The target is a C1q domain-containing protein from Cyanophyceae.

Target sequence: MALYSDLTIPANIDPTPSNNGAITNVTVGTSSQSLIAANPNRQGFSIFNNSNRIVYLGINSSVSATSNYFARIPANGLYEWTLSSIYRGAIFAIANGTNAICQVLETTP

Starting antibody Fv, with VH and VL each numbered sequentially: VH: EVQLVESGGGLVQPGGSLRLSCAASEFTVSNYDMSWVRQAPGKGLEWVSVIYEGGFIHYADSVKGRFTISRDSSKNTLYLQMNSLRAEDTAVYYCARMNSNDEDHYWGQGTLVTVSS VL: DIQMTQPPSPLFASVGDRVTITCRASQSVYNELAWYQQKPGKAPKLLIYKATNLKSGVPSRFSGSGSETEFTLTISSLQPDDFATYYCQQLWDEPYTFGQGTKVEIK

In silico complex, binder last:
Amino acid sequence: MALYSDLTIPANIDPTPSNNGAITNVTVGTSSQSLIAANPNRQGFSIFNNSNRIVYLGINSSVSATSNYFARIPANGLYEWTLSSIYRGAIFAIANGTNAICQVLETTP
Amino acid sequence: EVQLVESGGGLVQPGGSLRLSCAASEFTVSNYDMSWVRQAPGKGLEWVSVIYEGGFIHYADSVKGRFTISRDSSKNTLYLQMNSLRAEDTAVYYCARMNSNDEDHYWGQGTLVTVSS
Amino acid sequence: DIQMTQPPSPLFASVGDRVTITCRASQSVYNELAWYQQKPGKAPKLLIYKATNLKSGVPSRFSGSGSETEFTLTISSLQPDDFATYYCQQLWDEPYTFGQGTKVEIK
């Protein structure tokens, strides 16, 4: 313990700022569809489910209510990617009813 | 041409069961949102149930727990299993392909279900 | 549930009249409204989808207007073939409720 206590240098590595963002509205229906296109510059995203539906998120067109989803967004729910590495591929969605309006934020440098 | 043909209607006593069928032509039922709509004699239209392309299902409160919508892709047929039937279920039952974003709405001719002692 | 209200039936009209049928939703359905025509013994036929879009093959004398909670079907010059019952249906949220129908009858 004491051997390294004075050698700890504060790791003040701030992530690259997300100086740009885009907000889009996507109406999600009952068939799988693209929600966010793949973007190699993505630094973050969030999805607000502005509907009374459940919205299921996947990484390809195989997303369904029973499989291939990584998240379920309840009515008026918010999804934010929380893993340390941002996923930069496409996001697909399907809802359990029509007219699931999703508000999508995507950030870039 | 797209056609929907309902069958399986008839006379049944209260508490009884019936299964309605809707045979589709010129399209695959599992690729579209499919609905049942009913109309009591001399009355207006009442939505009953939907099965979406993605497989999600919804029912009207008046039939929830008693009716089951399903589909069979191999027979290209939509079904409505009706259990614990009541006099108020007496109606012509229509099979329909409908979606709010699309002008291609199709309805069958209807099949009459009569629930009476 | 979203309740759809149409005016009381019947609505009496003569050939050549401009006929308007209103439909009120108990809450916003945005533009997710369809209009149907039904004749006795027949299934309903779609006239208007998305509140304002005329289905292909439907005569241009039919038109739809409105949004949110107030909708109108208009027949600009009533023809003999137009005596029928007209239903609105909201397609915003389950149950996909219909109005009670408005029967257009000869005056």

All structures and binding effects described here are computed, not measured.

VH Glu53 hydrogen-bonds to target Ser31. Is the effect of mutating glutamate 53 to aspartate on predicted affinity positive, negative or null?

Prediction: Negative. No reliable binding pose emerges. Aspartate keeps the charge but may be too short to reach Ser31.

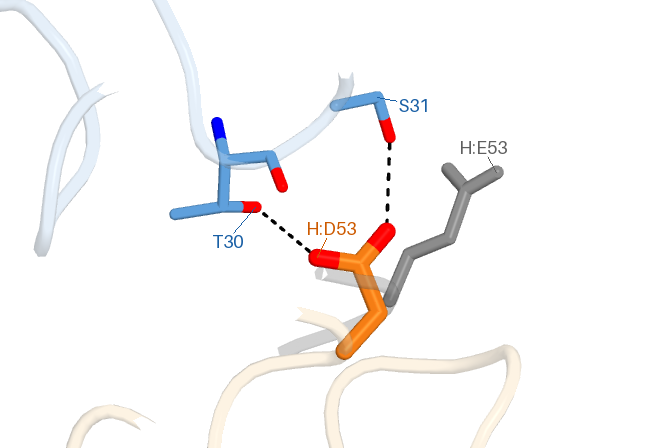
VH glutamate 53 to aspartate near target Thr30 and Ser31, with the old side chain gray, the new one orange and target residues blue. Here and below, any dashes link polar atoms that lie close in one sampled model; the discussion ignores those that don't recur across predictions.

VH Tyr52 packs against target Thr30, Gly97 and Thr98, and VH Phe56 against target Tyr56, Ala65 and Ile94 through Asn96. VL Asp93 hydrogen-bonds to target Asn52 and forms a salt bridge with Arg53. Is a mutant combining VH tyrosine 52 to phenylalanine, VH phenylalanine 56 to histidine and VL aspartate 93 to glycine an improvement or a regression?

Prediction: A large regression, with no dependable pose. Altered packing and the missing carboxylate could both contribute, but their effects cannot be separated.

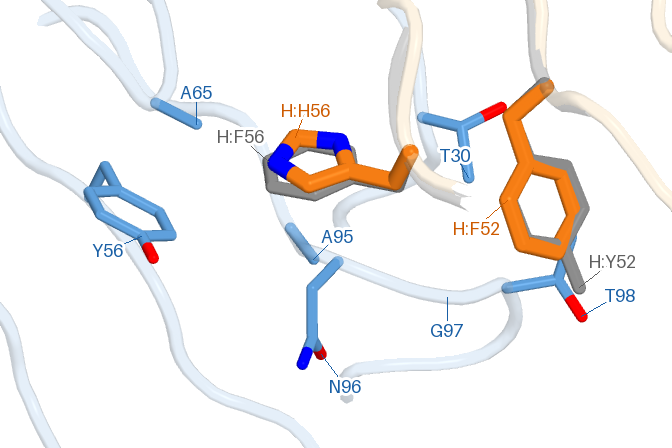
VH tyrosine 52 to phenylalanine and phenylalanine 56 to histidine, overlaid on the earlier pose near target Thr30, Tyr56 and Ala95 through Thr98.

VH Tyr52 lies against target Thr30, Gly97 and Thr98. Is the tyrosine 52 to leucine mutant likely to gain or lose affinity?

Prediction: Likely to lose a great deal. Its placement is uncertain. Branched, nonpolar leucine may be a poor substitute for a flat, polar ring between two threonines.

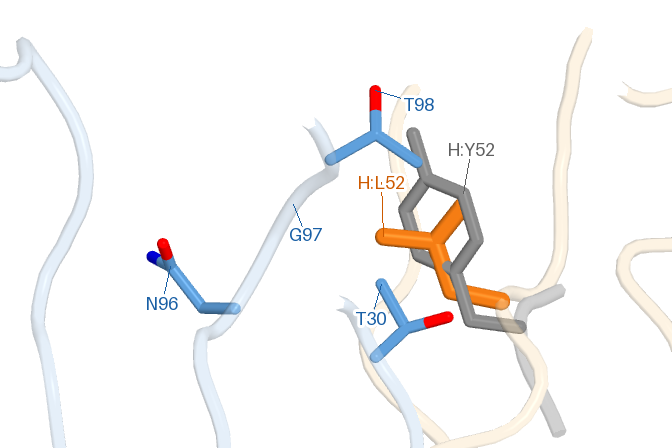
VH tyrosine 52 to leucine, overlaid on the earlier pose near target Thr30, Gly97 and Thr98.

VH Phe56 covers target Tyr56, Ala65, Ile94, Ala95 and Asn96. Does phenylalanine 56 to isoleucine reduce predicted affinity?

Prediction: Yes, it reduces it, and the complex cannot be modelled with confidence. Isoleucine is hydrophobic too, but probably cannot span this patch as a ring does.

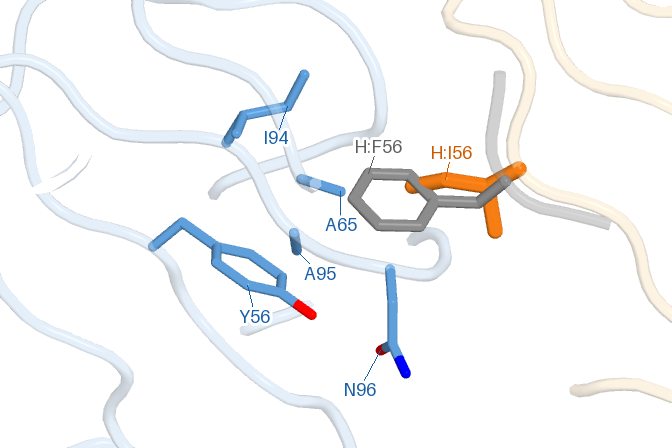
VH phenylalanine 56 to isoleucine near target Tyr56, Ala65 and Ile94 through Asn96.

VH Gly54 shares a backbone hydrogen bond with target Thr30, the backbone of VL Leu91 bonds to Asn99, and VL Asp93 engages Asn52 and Arg53. Should VH glycine 54 to alanine, VL leucine 91 to phenylalanine and VL aspartate 93 to histidine together be considered a downgrade?

Prediction: No, an upgrade, and this mutant becomes the running best. Ala54 only grazes Thr30 and Ile94, Phe91 keeps the backbone bond, and His93 packs against and hydrogen-bonds to Arg53. VL Trp92 gains contact with Ile101, while VH Tyr52 leaves Gly97 and VH Glu53 loses its Ser31 bond. New packing may outweigh the lost polar contacts, though no single mutation can be credited.

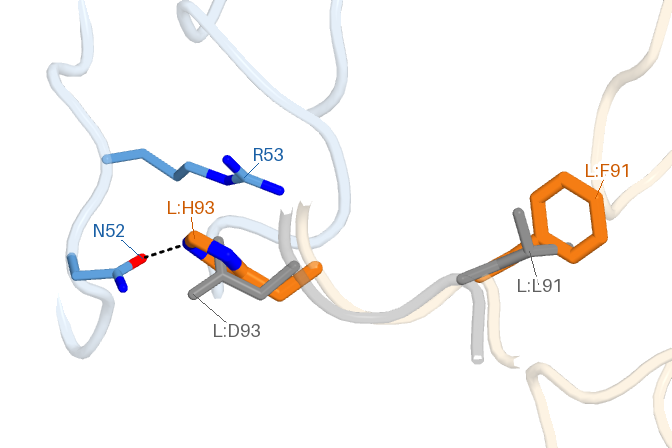
VL aspartate 93 to histidine and leucine 91 to phenylalanine, with target Asn52 and Arg53.

VH Tyr52 now rests on target Thr30 and Thr98, while VH Glu53 brushes Ser31 and VL Tyr30 brushes Ile101. What is the joint effect of VH tyrosine 52 to arginine, VH glutamate 53 to threonine and VL tyrosine 30 to threonine?

Prediction: Strongly negative, without a credible pose. Long, charged arginine may fit badly between the threonines, but the other mutations could share the blame.

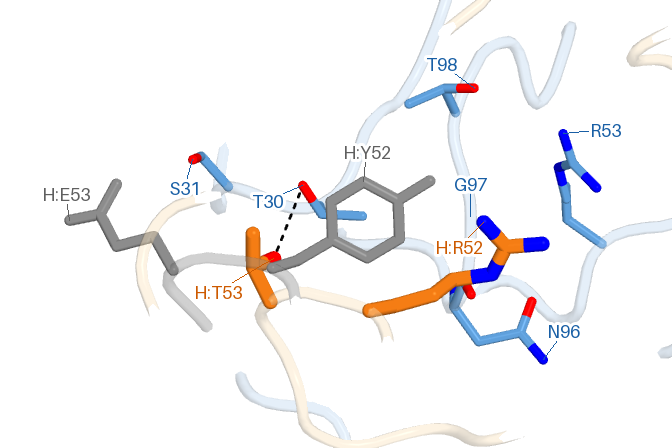
VH tyrosine 52 to arginine and glutamate 53 to threonine near target Thr30, Ser31 and Thr98.

VH Phe56 contacts target Thr30, Ala65 and Ile94 through Asn96, VH His58 bonds to the Asn96 backbone, and VL Glu94 pairs with Arg53. Do VH phenylalanine 56 to leucine, VH histidine 58 to aspartate and VL glutamate 94 to phenylalanine make an improvement or a regression?

Prediction: A severe regression, with no trustworthy pose. A packing ring, a hydrogen-bond donor and a salt-bridging charge all go at once, and any of them might matter.

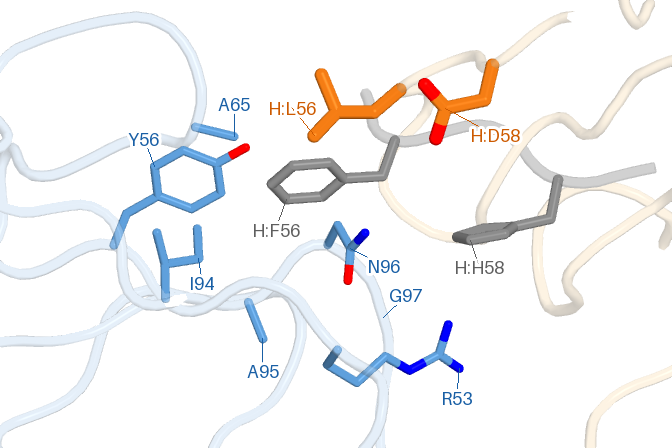
VH phenylalanine 56 to leucine and histidine 58 to aspartate near target Ala65 and Ile94 through Gly97.

In the running best, VH Tyr52 still touches target Thr30 and Thr98. Is tyrosine 52 to histidine likely to gain or lose affinity?

Prediction: Likely to gain, so His52 is carried forward. It packs against Thr30 alone, while VL His93 gains bonds to the Thr98 and Asn99 backbone and VL Glu94 meets Gly97. The smaller polar ring may let this target loop settle against VL.

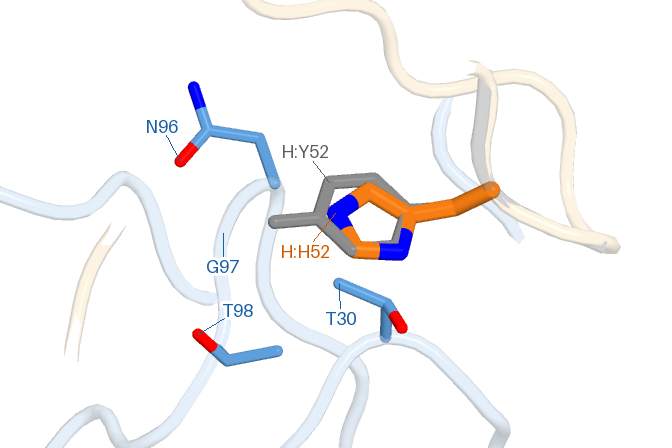
VH tyrosine 52 to histidine near target Thr30 and Asn96 through Thr98.

VH Asp102, in CDR-H3, has no steady contact with the target. Does aspartate 102 to isoleucine reduce predicted affinity?

Prediction: No, it leaves it about as is, and Asp102 stays. Isoleucine makes no lasting contact either, which probably explains the indifference.

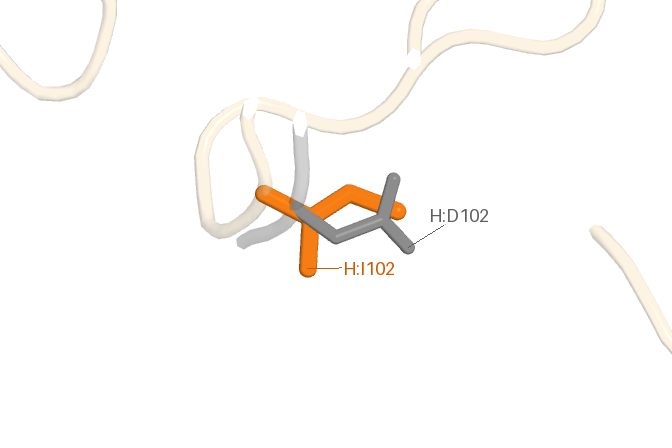
VH aspartate 102 to isoleucine, with no target residue close enough to draw.

VL Trp92 packs against target Asn99 and Ile101, and its backbone bonds to Asn99. Should tryptophan 92 to leucine be considered a downgrade?

Prediction: Yes, a downgrade. Leu92 loses those contacts and makes a backbone bond to Arg53 instead. VH contacts rearrange, and VL His93 loses its Thr98 bond. The broad indole ring probably helps hold the interface in register.

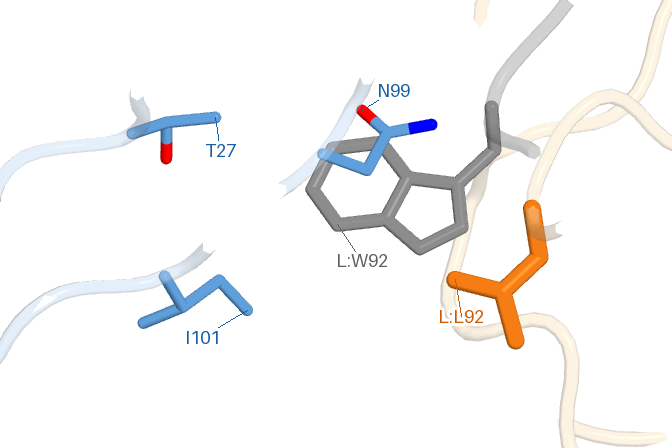
VL tryptophan 92 to leucine near target Thr27, Asn99 and Ile101.

With VL Trp92 still covering target Asn99 and Ile101, is the effect of tryptophan 92 to threonine positive, negative or null?

Prediction: Strongly negative, and the pose becomes uncertain. Threonine offers even less packing surface than leucine, consistent with a need for bulk here.

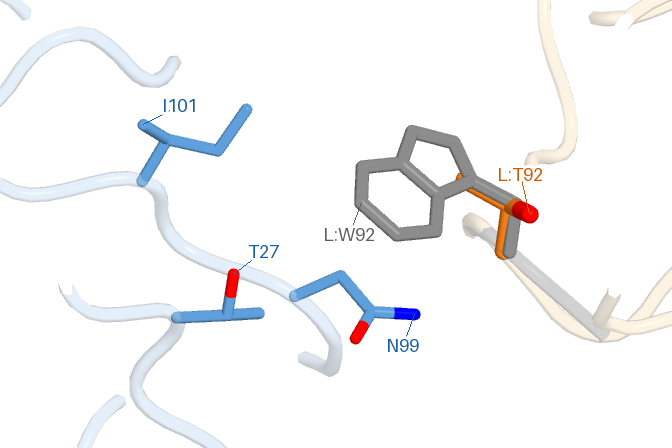
VL tryptophan 92 to threonine, overlaid on the earlier pose near target Thr27, Asn99 and Ile101.

VL Tyr96 both packs against and hydrogen-bonds to target Thr98. Is tyrosine 96 to phenylalanine an improvement or a regression?

Prediction: A large improvement, giving a new running best. Phe96 keeps the packing without the hydrogen bond. The contacts alone do not explain the gain, though removing the hydroxyl may free Thr98 for VL Glu94, which bonds to it in this mutant.

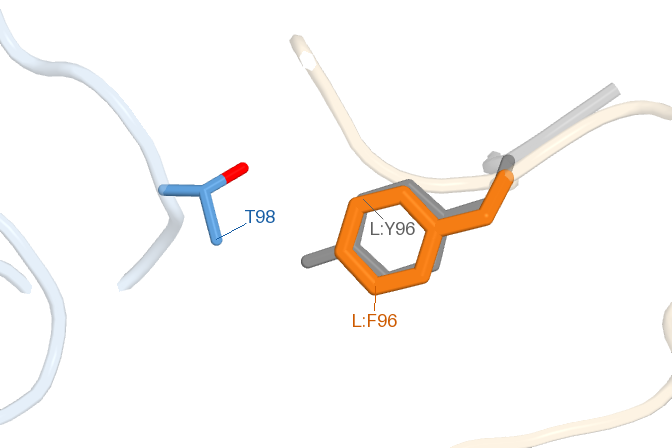
VL tyrosine 96 to phenylalanine beside target Thr98.

VL Thr52, in CDR-L2, makes no lasting target contact. Is threonine 52 to serine likely to gain or lose affinity?

Prediction: Likely neither, and the mutation is not kept. Serine also stays clear of the target, so the missing methyl group probably matters little.

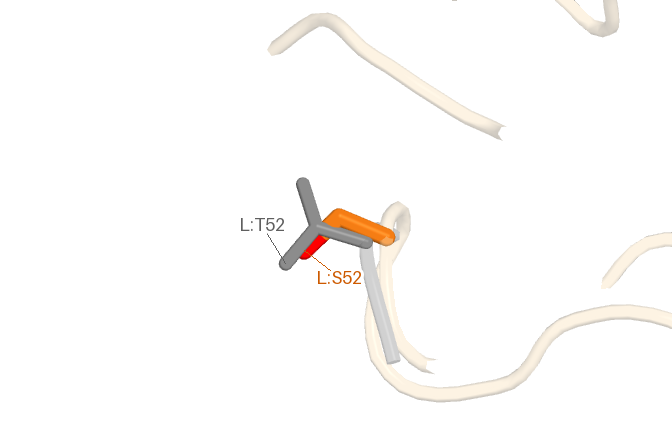
VL threonine 52 to serine, with no target residue in range.

VL Tyr30 grazes target Ile101, while VH Asn31 and VL Thr52 have no steady contacts. Do VH asparagine 31 to serine, VL tyrosine 30 to arginine and VL threonine 52 to serine together reduce predicted affinity?

Prediction: No, it holds about level, and none is adopted. Arg30 only skims Thr27 and Ile101, and neither serine engages, suggesting that these positions are peripheral.

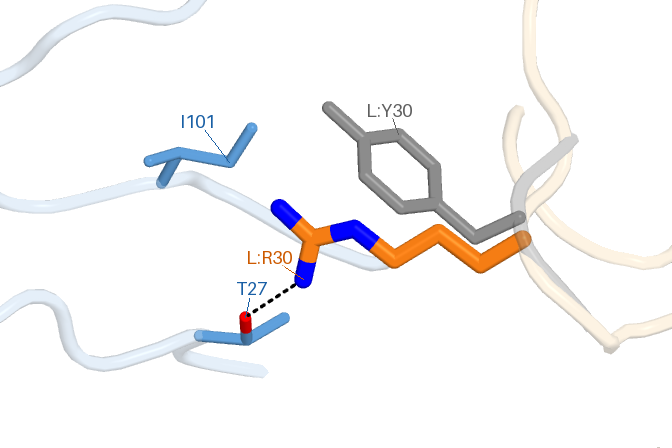
VL tyrosine 30 to arginine near target Thr27 and Ile101.

VH Asn31, in CDR-H1, sits away from the target. Should asparagine 31 to serine alone be considered a downgrade?

Prediction: No, essentially a lateral move, so Asn31 remains. Serine makes no steady contact. VL His93 gains packing on Asn99 and VH Glu53 loses its Ser31 bond, apparently with little net effect.

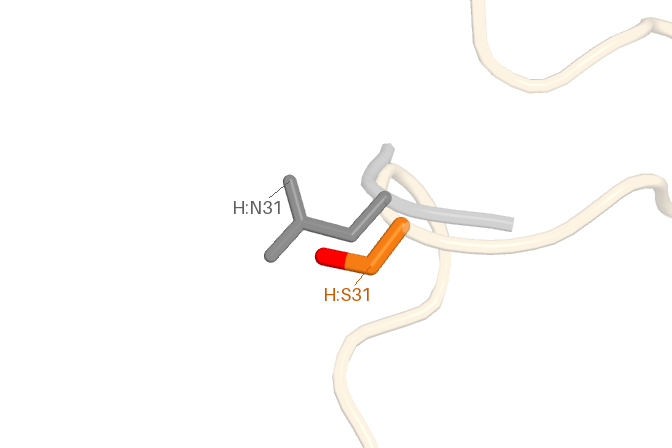
VH asparagine 31 to serine, with no target residue near enough to show.

VL His93 packs against target Arg53 and bonds to the backbone of Thr98 and Asn99. What is the effect of histidine 93 to glutamate on predicted affinity?

Prediction: Negative. Glu93 forms a salt bridge with Arg53, but both backbone bonds disappear, as does the VH Glu53 bond to Ser31. With VL Glu94 already paired to Arg53, a second acid probably adds less than histidine does.

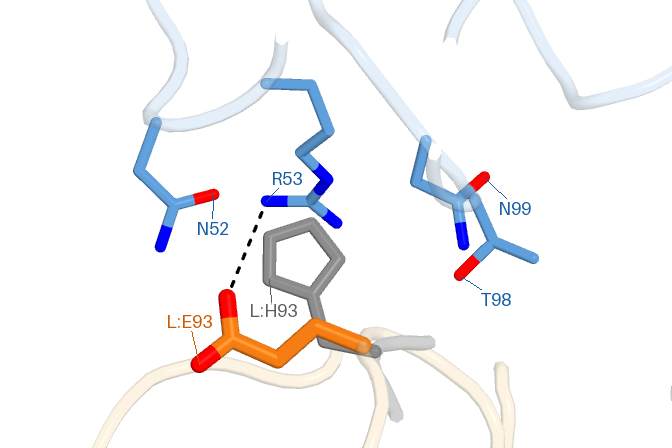
VL histidine 93 to glutamate among target Asn52, Arg53, Thr98 and Asn99.

In the running best, VH His52 packs against target Thr30 and also hydrogen-bonds to it. Is histidine 52 to tyrosine an improvement or a regression?

Prediction: A regression. Tyr52 touches Thr30 and Thr98 but lacks the hydrogen bond. VL His93 trades its backbone bonds for bonds to Asn52 and Arg53, and VH Glu53 releases Ser31. The larger ring again seems to keep the Thr98 loop from VL His93.

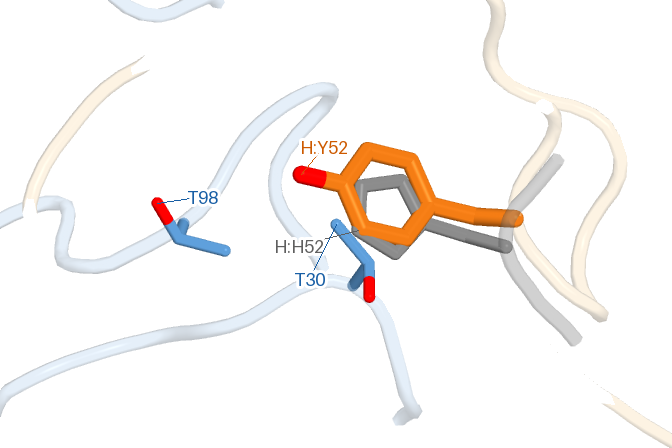
VH histidine 52 to tyrosine near target Thr30 and Thr98.

VL Val29, in CDR-L1, has no stable target contact. Is valine 29 to isoleucine likely to gain or lose affinity?

Prediction: Likely neither, so Val29 stays. The extra carbon brings no lasting contact.

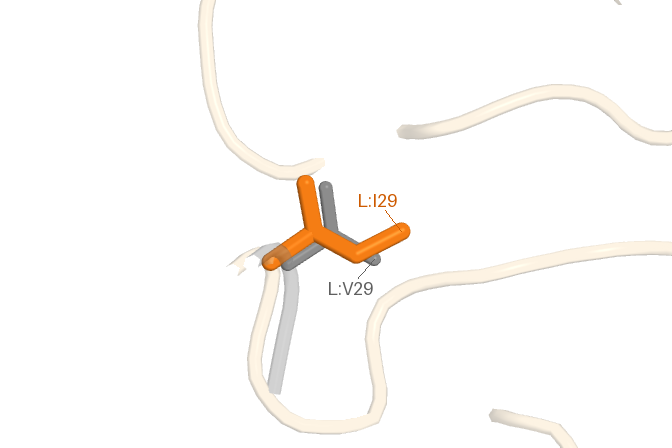
VL valine 29 to isoleucine, with no target residue within drawing range.

The overall best design carries VH His52 and Ala54 with VL Phe91, His93 and Phe96. It has a confidently modelled interface and is predicted to bind far better than the start.

Final sequence: VH: EVQLVESGGGLVQPGGSLRLSCAASEFTVSNYDMSWVRQAPGKGLEWVSVIHEAGFIHYADSVKGRFTISRDSSKNTLYLQMNSLRAEDTAVYYCARMNSNDEDHYWGQGTLVTVSS VL: DIQMTQPPSPLFASVGDRVTITCRASQSVYNELAWYQQKPGKAPKLLIYKATNLKSGVPSRFSGSGSETEFTLTISSLQPDDFATYYCQQFWHEPFTFGQGTKVEIK

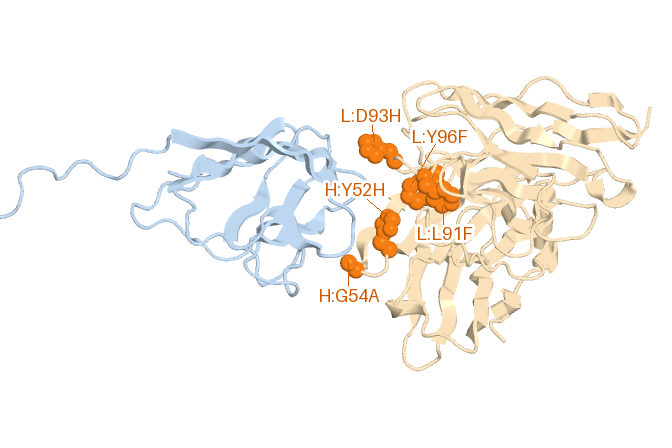
The final complex, with the target pale blue, the binder pale orange and side chains that differ from the start as orange spheres.

What does this target want from a binder? The predictions favor CDR-H2 and CDR-L3 gripping the target's Asn96 to Asn99 loop and its neighbors. In VH, they favor a compact polar ring, His52, at Thr30, the longer acid Glu53 near Ser31, and aromatic Phe56 over Ala65 and Ile94 through Asn96. VH His58 bonds to the Asn96 backbone, though it is never tested alone.

In VL, they favor bulky Trp92 against Asn99 and Ile101, His93 bonding to the loop backbone, and Phe96 without a hydroxyl against Thr98. VL Glu94, also untested alone, links Arg53 and Thr98.

The predictions disfavor replacing the rings at VH 52, VH 56 or VL 92 with aliphatic or small side chains, shortening VH Glu53, and placing an acid at VL 93 just because Arg53 is near. The mutations tried away from the interface leave predicted binding about where it is.